# Designing a Minibinder for Peptide Deformylase

How does a small protein grip a surface that mixes bare backbone, greasy patches and flexible positive charges? That is the problem posed by this site on peptide deformylase from the Parcubacteria group. Polar groups that give up water need new partners, and nonpolar surfaces need a matching shape.

Target sequence: MLDRDAKILRLVAKPIPQKDIGTKKLGDIIAKMKKAVRAEEDGVAIAAPQIGASLRMFVVKGGILPRHPVDQVFINPEMIKASKKKHKVEEGCLSVRYLYGAVDRHEKATITAYDEKGAKKTFGASGLLAQIFQHEIDHLEGVLFTDKAENVRDLPPEKGS

Starting binder, 84 residues: MKFRLKLIYKGKEYEVLSDESPESFIDFTLDFIKDQGINFSDVVDIFDSGKEEKKSLSTSEGEKEMEKFLKELFEKGIIERINQ

All structures and outcomes here come from computer prediction rather than laboratory measurement. Each step changes the binder and is compared with the baseline, the best design so far.

## The paired strands and their surroundings

Problem: Binder residue 3 lies in the first strand. Would the F3Y variant be predicted to bind more weakly than the baseline, or more strongly?

Solution: Probably neither; the predictions are roughly equal. F3 only grazes target P66, and tyrosine makes no lasting contact, so its hydroxyl seems to add little. The baseline stays.

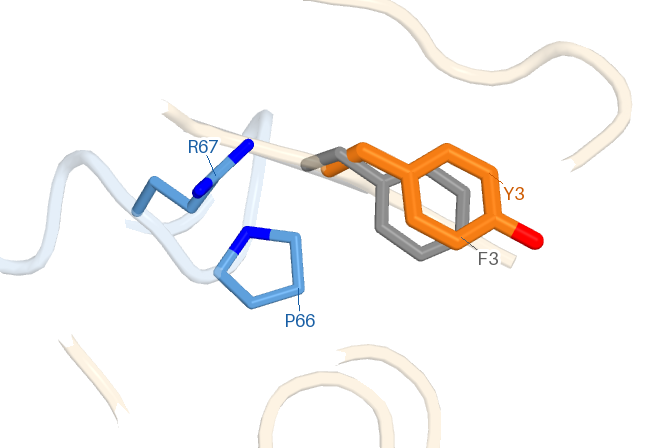
F3Y near target P66 and R67, with the old side chain gray, the new one orange and target residues blue. Each close-up shows one of several predicted models, with close polar atoms joined by dashes; the description keeps to bonds found in a majority of the models.

Problem: Binder residue 17 lies in the second strand. Does L17M do anything to modelled binding?

Solution: Not really; it is predicted to be neutral. Both residues form backbone hydrogen bonds with target G124 and S126 and rest against P66 and L129. Flexible methionine trades target A125 for F123 and F133, apparently an even exchange. Leucine stays.

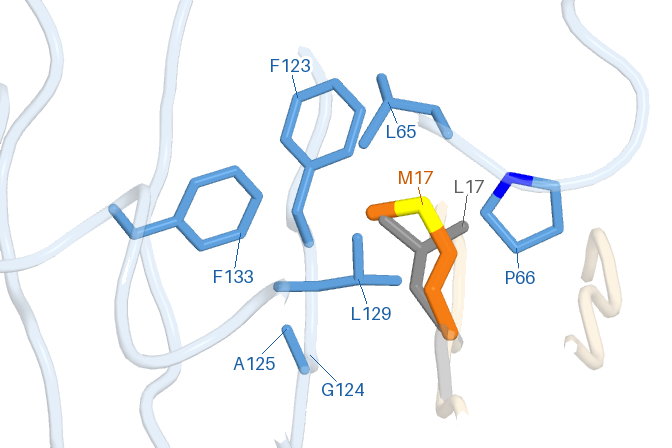
L17M among target L65, P66, F123, A125, L129 and F133.

Problem: Are Q36H and G77K, in the binder's first and third helices, expected to let it engage the target more strongly?

Solution: No, about as strongly, by prediction. H36 settles against target T122, which glutamine only brushed. K77 reaches target R67, as glycine did not, but brings like charges together, while binder S49 gains a hydrogen bond to that arginine. Gains and costs may cancel, and neither change is kept.

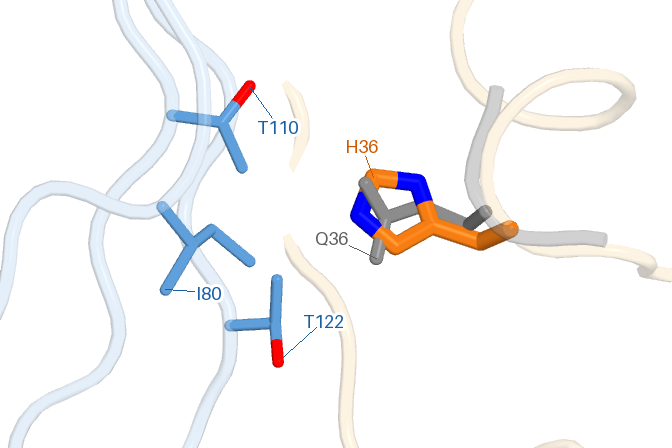
Q36H beside target I80, T110 and T122.

Problem: Judge the variant with S49K and F69Y, in the second and third helices: does computed binding drop?

Solution: No, predicted binding holds steady. Neither position has a stable target contact before or after. Binder E13 gains a salt bridge with target K121 to no evident benefit, and the baseline stands.

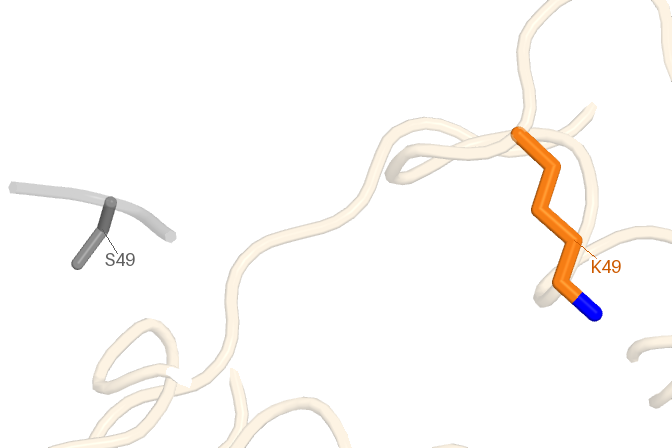
S49K, with the old binder laid onto the new pose and no target residue close enough to draw.

## The first helix and the strand beside it

Problem: Characterise the modelled binding outcome of E15D, in the second strand, with F28K, in the first helix.

Solution: Predicted binding is severely impaired. In the baseline, E15 forms a salt bridge with target K121, lies against F123 and pairs its backbone with T122 and G124. Binder F28 covers target K108, G124, A125 and S126. The variant cannot be placed reliably, so its contacts are unknown. Aspartate's shorter reach or a lysine facing K108 could be responsible. Both changes are dropped.

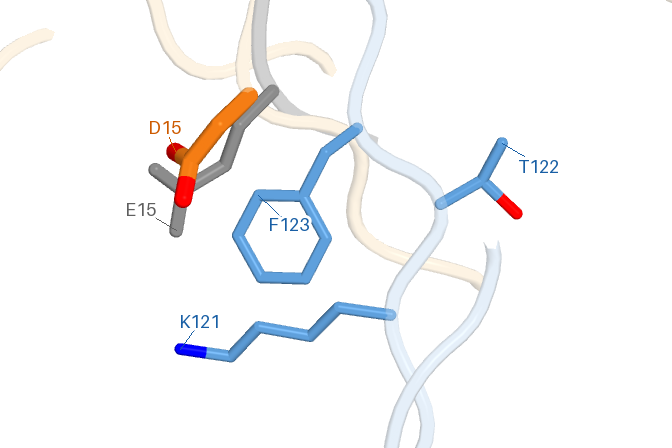
E15D near target K121, T122 and F123, with the variant laid onto the earlier design's pose.

Problem: Would the F32T variant, altered in the first helix, be expected to bind more weakly or more strongly?

Solution: Much more weakly, the prediction suggests. F32 lies over target T122 and G124, and the threonine variant has no dependable predicted arrangement. Glycine lacks a side chain, leaving a flat patch that a ring can plausibly cover and small threonine cannot. F32 stays.

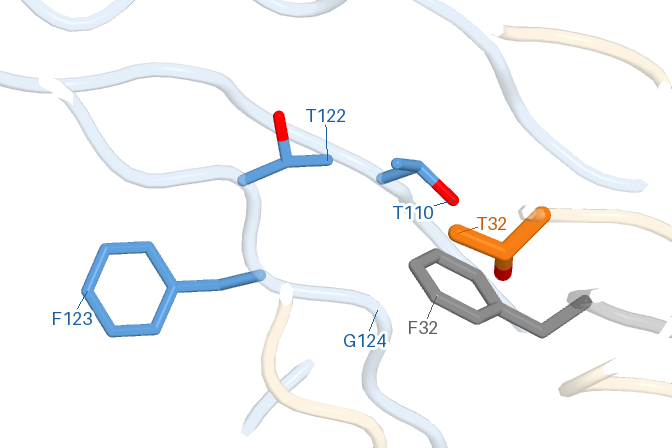
F32T facing target T110, T122, F123 and G124.

Problem: Do D31H and F32R, neighbours in that helix, do anything to computed binding?

Solution: Yes, they are predicted to weaken it greatly. Histidine removes the negative charge that paired with target K108, and arginine puts a positive one where the ring covered T122 and G124. No trustworthy complex emerges. The result fits a need for nonpolar bulk at position 32, though D31H may contribute. Neither is kept.

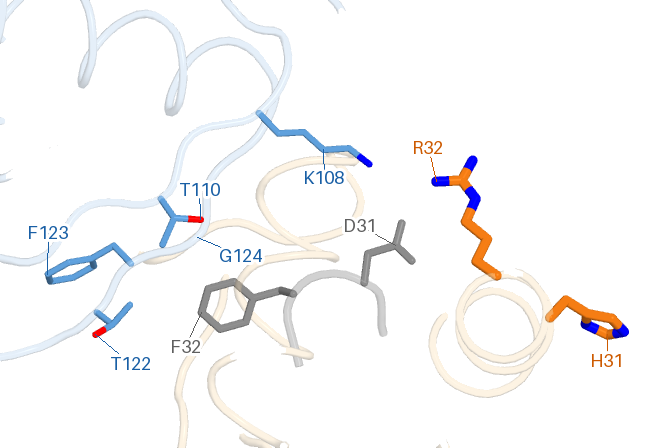
F32R and D31H near target K108, T110, T122 and G124, with the variant laid onto the earlier design's pose.

## The second strand and the helices around it

Problem: Is S18A, in the second strand, predicted to let the binder engage the target more strongly?

Solution: No, about as strongly in the model. Serine's hydrogen bond to target S126 goes, leaving alanine to skim S126 and L129, and binder K2 loses its bond to the target G63 backbone. These bonds seem dispensable, perhaps because water can replace them. The baseline stays.

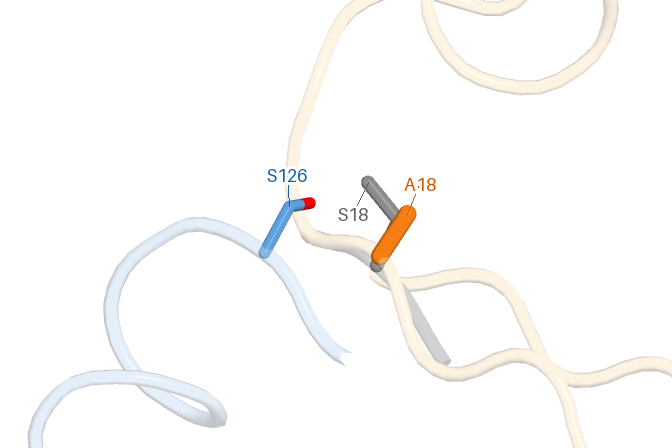
S18A beside target S126.

Problem: Judge the variant with L17V and F28G: does modelled binding drop?

Solution: Yes, predicted binding drops. V17 keeps leucine's backbone bonds and its contacts with target P66, A125 and L129. G28 abandons target G124 through S126 and scarcely reaches K108. Losing the ring is the more visible cause, although valine may share responsibility. Both are discarded.

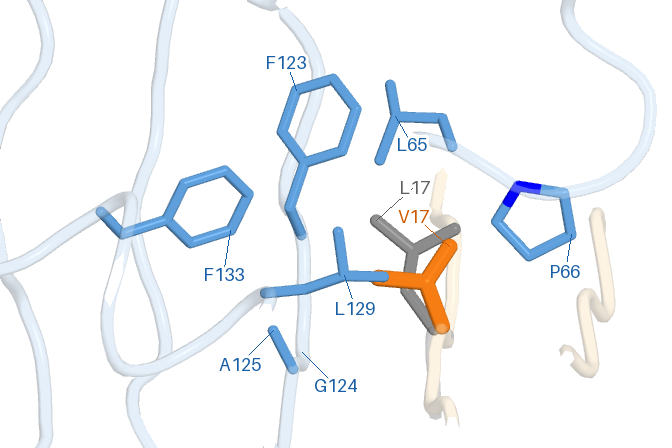
L17V among target L65, P66, F123, A125, L129 and F133.

Problem: Characterise the computed binding outcome of I79K, in the third helix.

Solution: Predicted binding improves, and I79K joins the baseline. Neither side chain holds a target contact, so the effect is presumably indirect. Binder R4 now leans on target R67, and binder E15 exchanges its K121 salt bridge for a hydrogen bond to target H68. Binder L17 leaves target L129. The binder may be seated differently, but these shifts do not establish why it fares better.

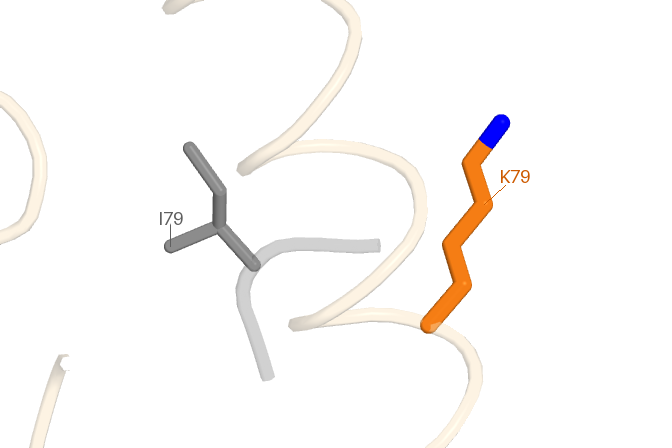
I79K, with the old binder laid onto the new pose and no target residue close enough to draw.

Problem: Would the L17I variant be predicted to bind more weakly than this baseline, or more strongly?

Solution: More weakly, going by the prediction. Leucine now touches target L65, P66 and A125, whereas isoleucine touches P66 and L129, with the same backbone bonds. Binder R4 also loses contact with target R67 and its hydrogen bond to H68. Branching next to the backbone may fit this hollow poorly, so leucine stays.

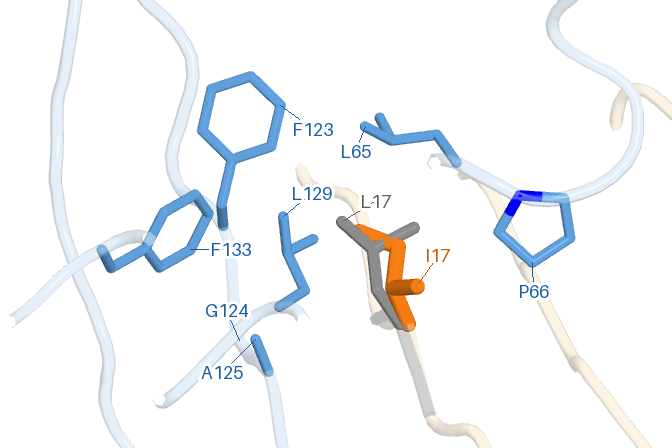
L17I among target L65, P66, F123, A125, L129 and F133.

Problem: Do E13D and V16I, both in the second strand, do anything to modelled binding?

Solution: Yes, they weaken it in the prediction. D13 keeps glutamate's contact with target K121 and its backbone bond to T122, while I16, like valine, hardly reaches G124. Elsewhere, binder E15 returns from target H68 to K121, binder R4 leaves R67, and binder F32 leaves T122. The pair may disturb the seating, but neither change can be singled out. Both are dropped.

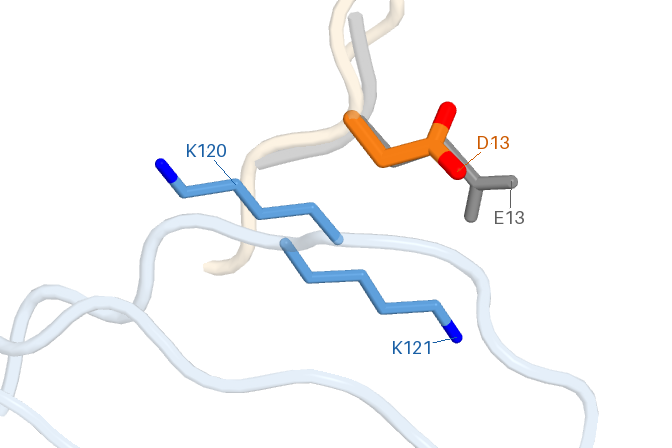
E13D beside target K120 and K121.

Problem: Is L17A expected to let the binder engage the target more strongly?

Solution: No, far less strongly, by prediction. The backbone bonds to target G124 and S126 survive, but the side-chain contacts with L65, P66 and A125 vanish, and binder K2 and R4 lose bonds to the target's loop. Strand pairing alone seems insufficient when the hollow is left empty. L17 stays.

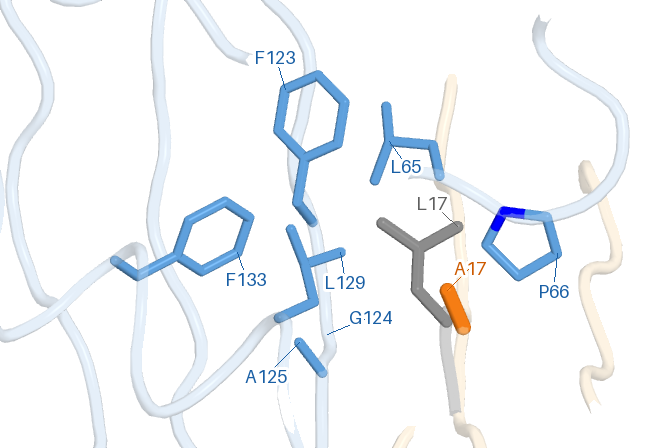
L17A among target L65, P66, F123, A125, L129 and F133.

## The binder's body and the strand's ends

Problem: Judge the V44L variant, altered in the second helix: does computed binding drop?

Solution: No, predicted binding climbs sharply, and V44L enters the baseline. Neither residue has a steady target contact. Binder S58 comes to rest on target R67, while binder R4 leaves H68 and binder L17 leaves A125. Leucine suits helices better than valine and may steady the fold, but the contacts alone do not explain so large a gain.

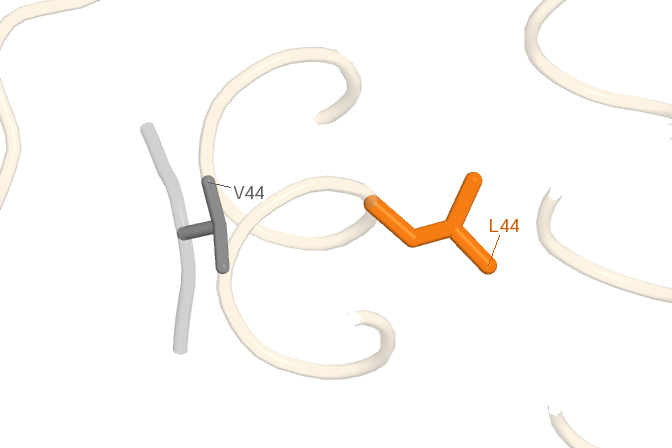
V44L, with the old binder laid onto the new pose and no target residue close enough to draw.

Problem: Characterise the modelled binding outcome of S18E with F28A.

Solution: Predicted binding is badly impaired, with no credible placement on the target. The changes remove the serine that bonds to target S126 and the ring spanning K108 and G124 through S126. Since S18A is tolerated, losing the ring is a likelier cause than losing that bond, though the larger, charged glutamate could also interfere. Neither is kept.

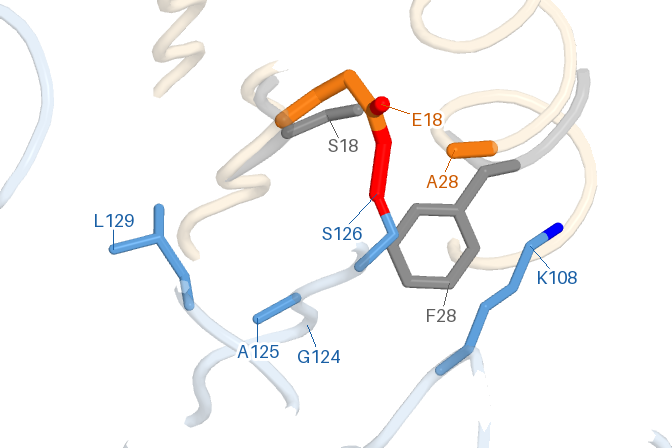
F28A and S18E near target K108, G124, A125, S126 and L129.

Problem: Would the variant with L5F, in the first strand, and E13D be expected to bind more weakly or more strongly?

Solution: More strongly, the prediction suggests, and both changes are kept. Position 5 makes no stable target contact either way. D13 retains its contact with target K121 and backbone bond to T122 but loses this baseline's salt bridge with K121. Binder E20 also approaches the like charge of target E107. These contacts do not explain the gain, and because E13D also appears in a variant predicted to be weaker, it earns no separate credit.

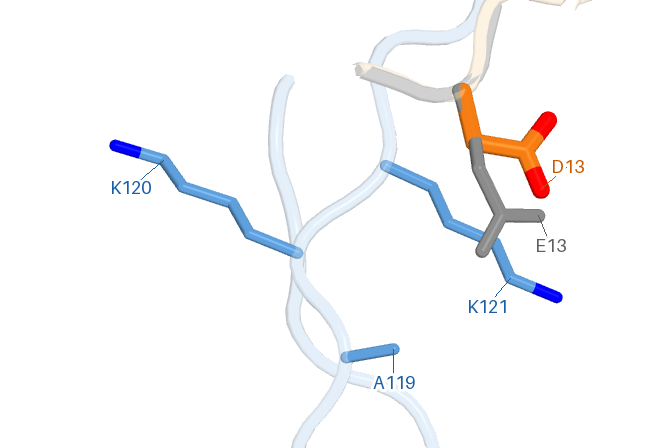
E13D beside target A119, K120 and K121.

## What this target wants

The best design carries L5F, E13D, V44L and I79K. It has a confidently modelled interface and is predicted to bind far better than the starting binder.

Final sequence: MKFRFKLIYKGKDYEVLSDESPESFIDFTLDFIKDQGINFSDVLDIFDSGKEEKKSLSTSEGEKEMEKFLKELFEKGIKERINQ

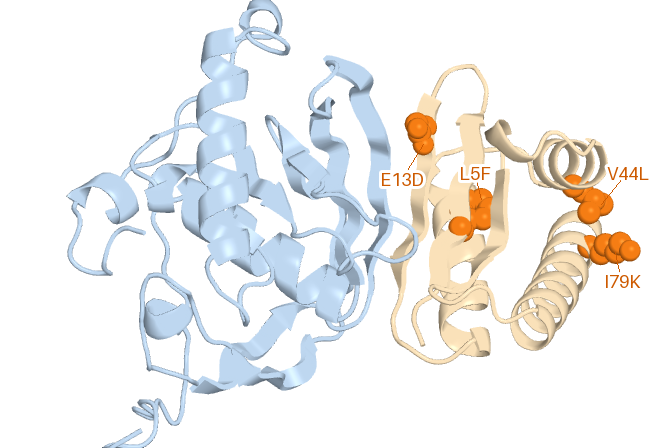
The final complex, with the target pale blue, the binder pale orange and the side chains that differ from the start as orange spheres.

The predictions favor a binder strand, through positions 13, 15 and 17, that pairs with the backbone of target T122, G124 and S126. Position 17 needs a sizeable nonpolar side chain near target P66. Leucine or methionine serves, while isoleucine fares worse and alanine far worse.

They also favor phenylalanines at binder positions 28 and 32, covering the target strand around G124. Small or charged replacements are best avoided, although only position 32 is tested alone.

Individual polar contacts appear more negotiable: the hydrogen bond from binder S18 can go, and salt bridges to target K121 are lost even in improving steps. Away from the contact surface, the predictions favor leucine at binder position 44 and lysine at 79, probably for how they shape the binder that presents these side chains.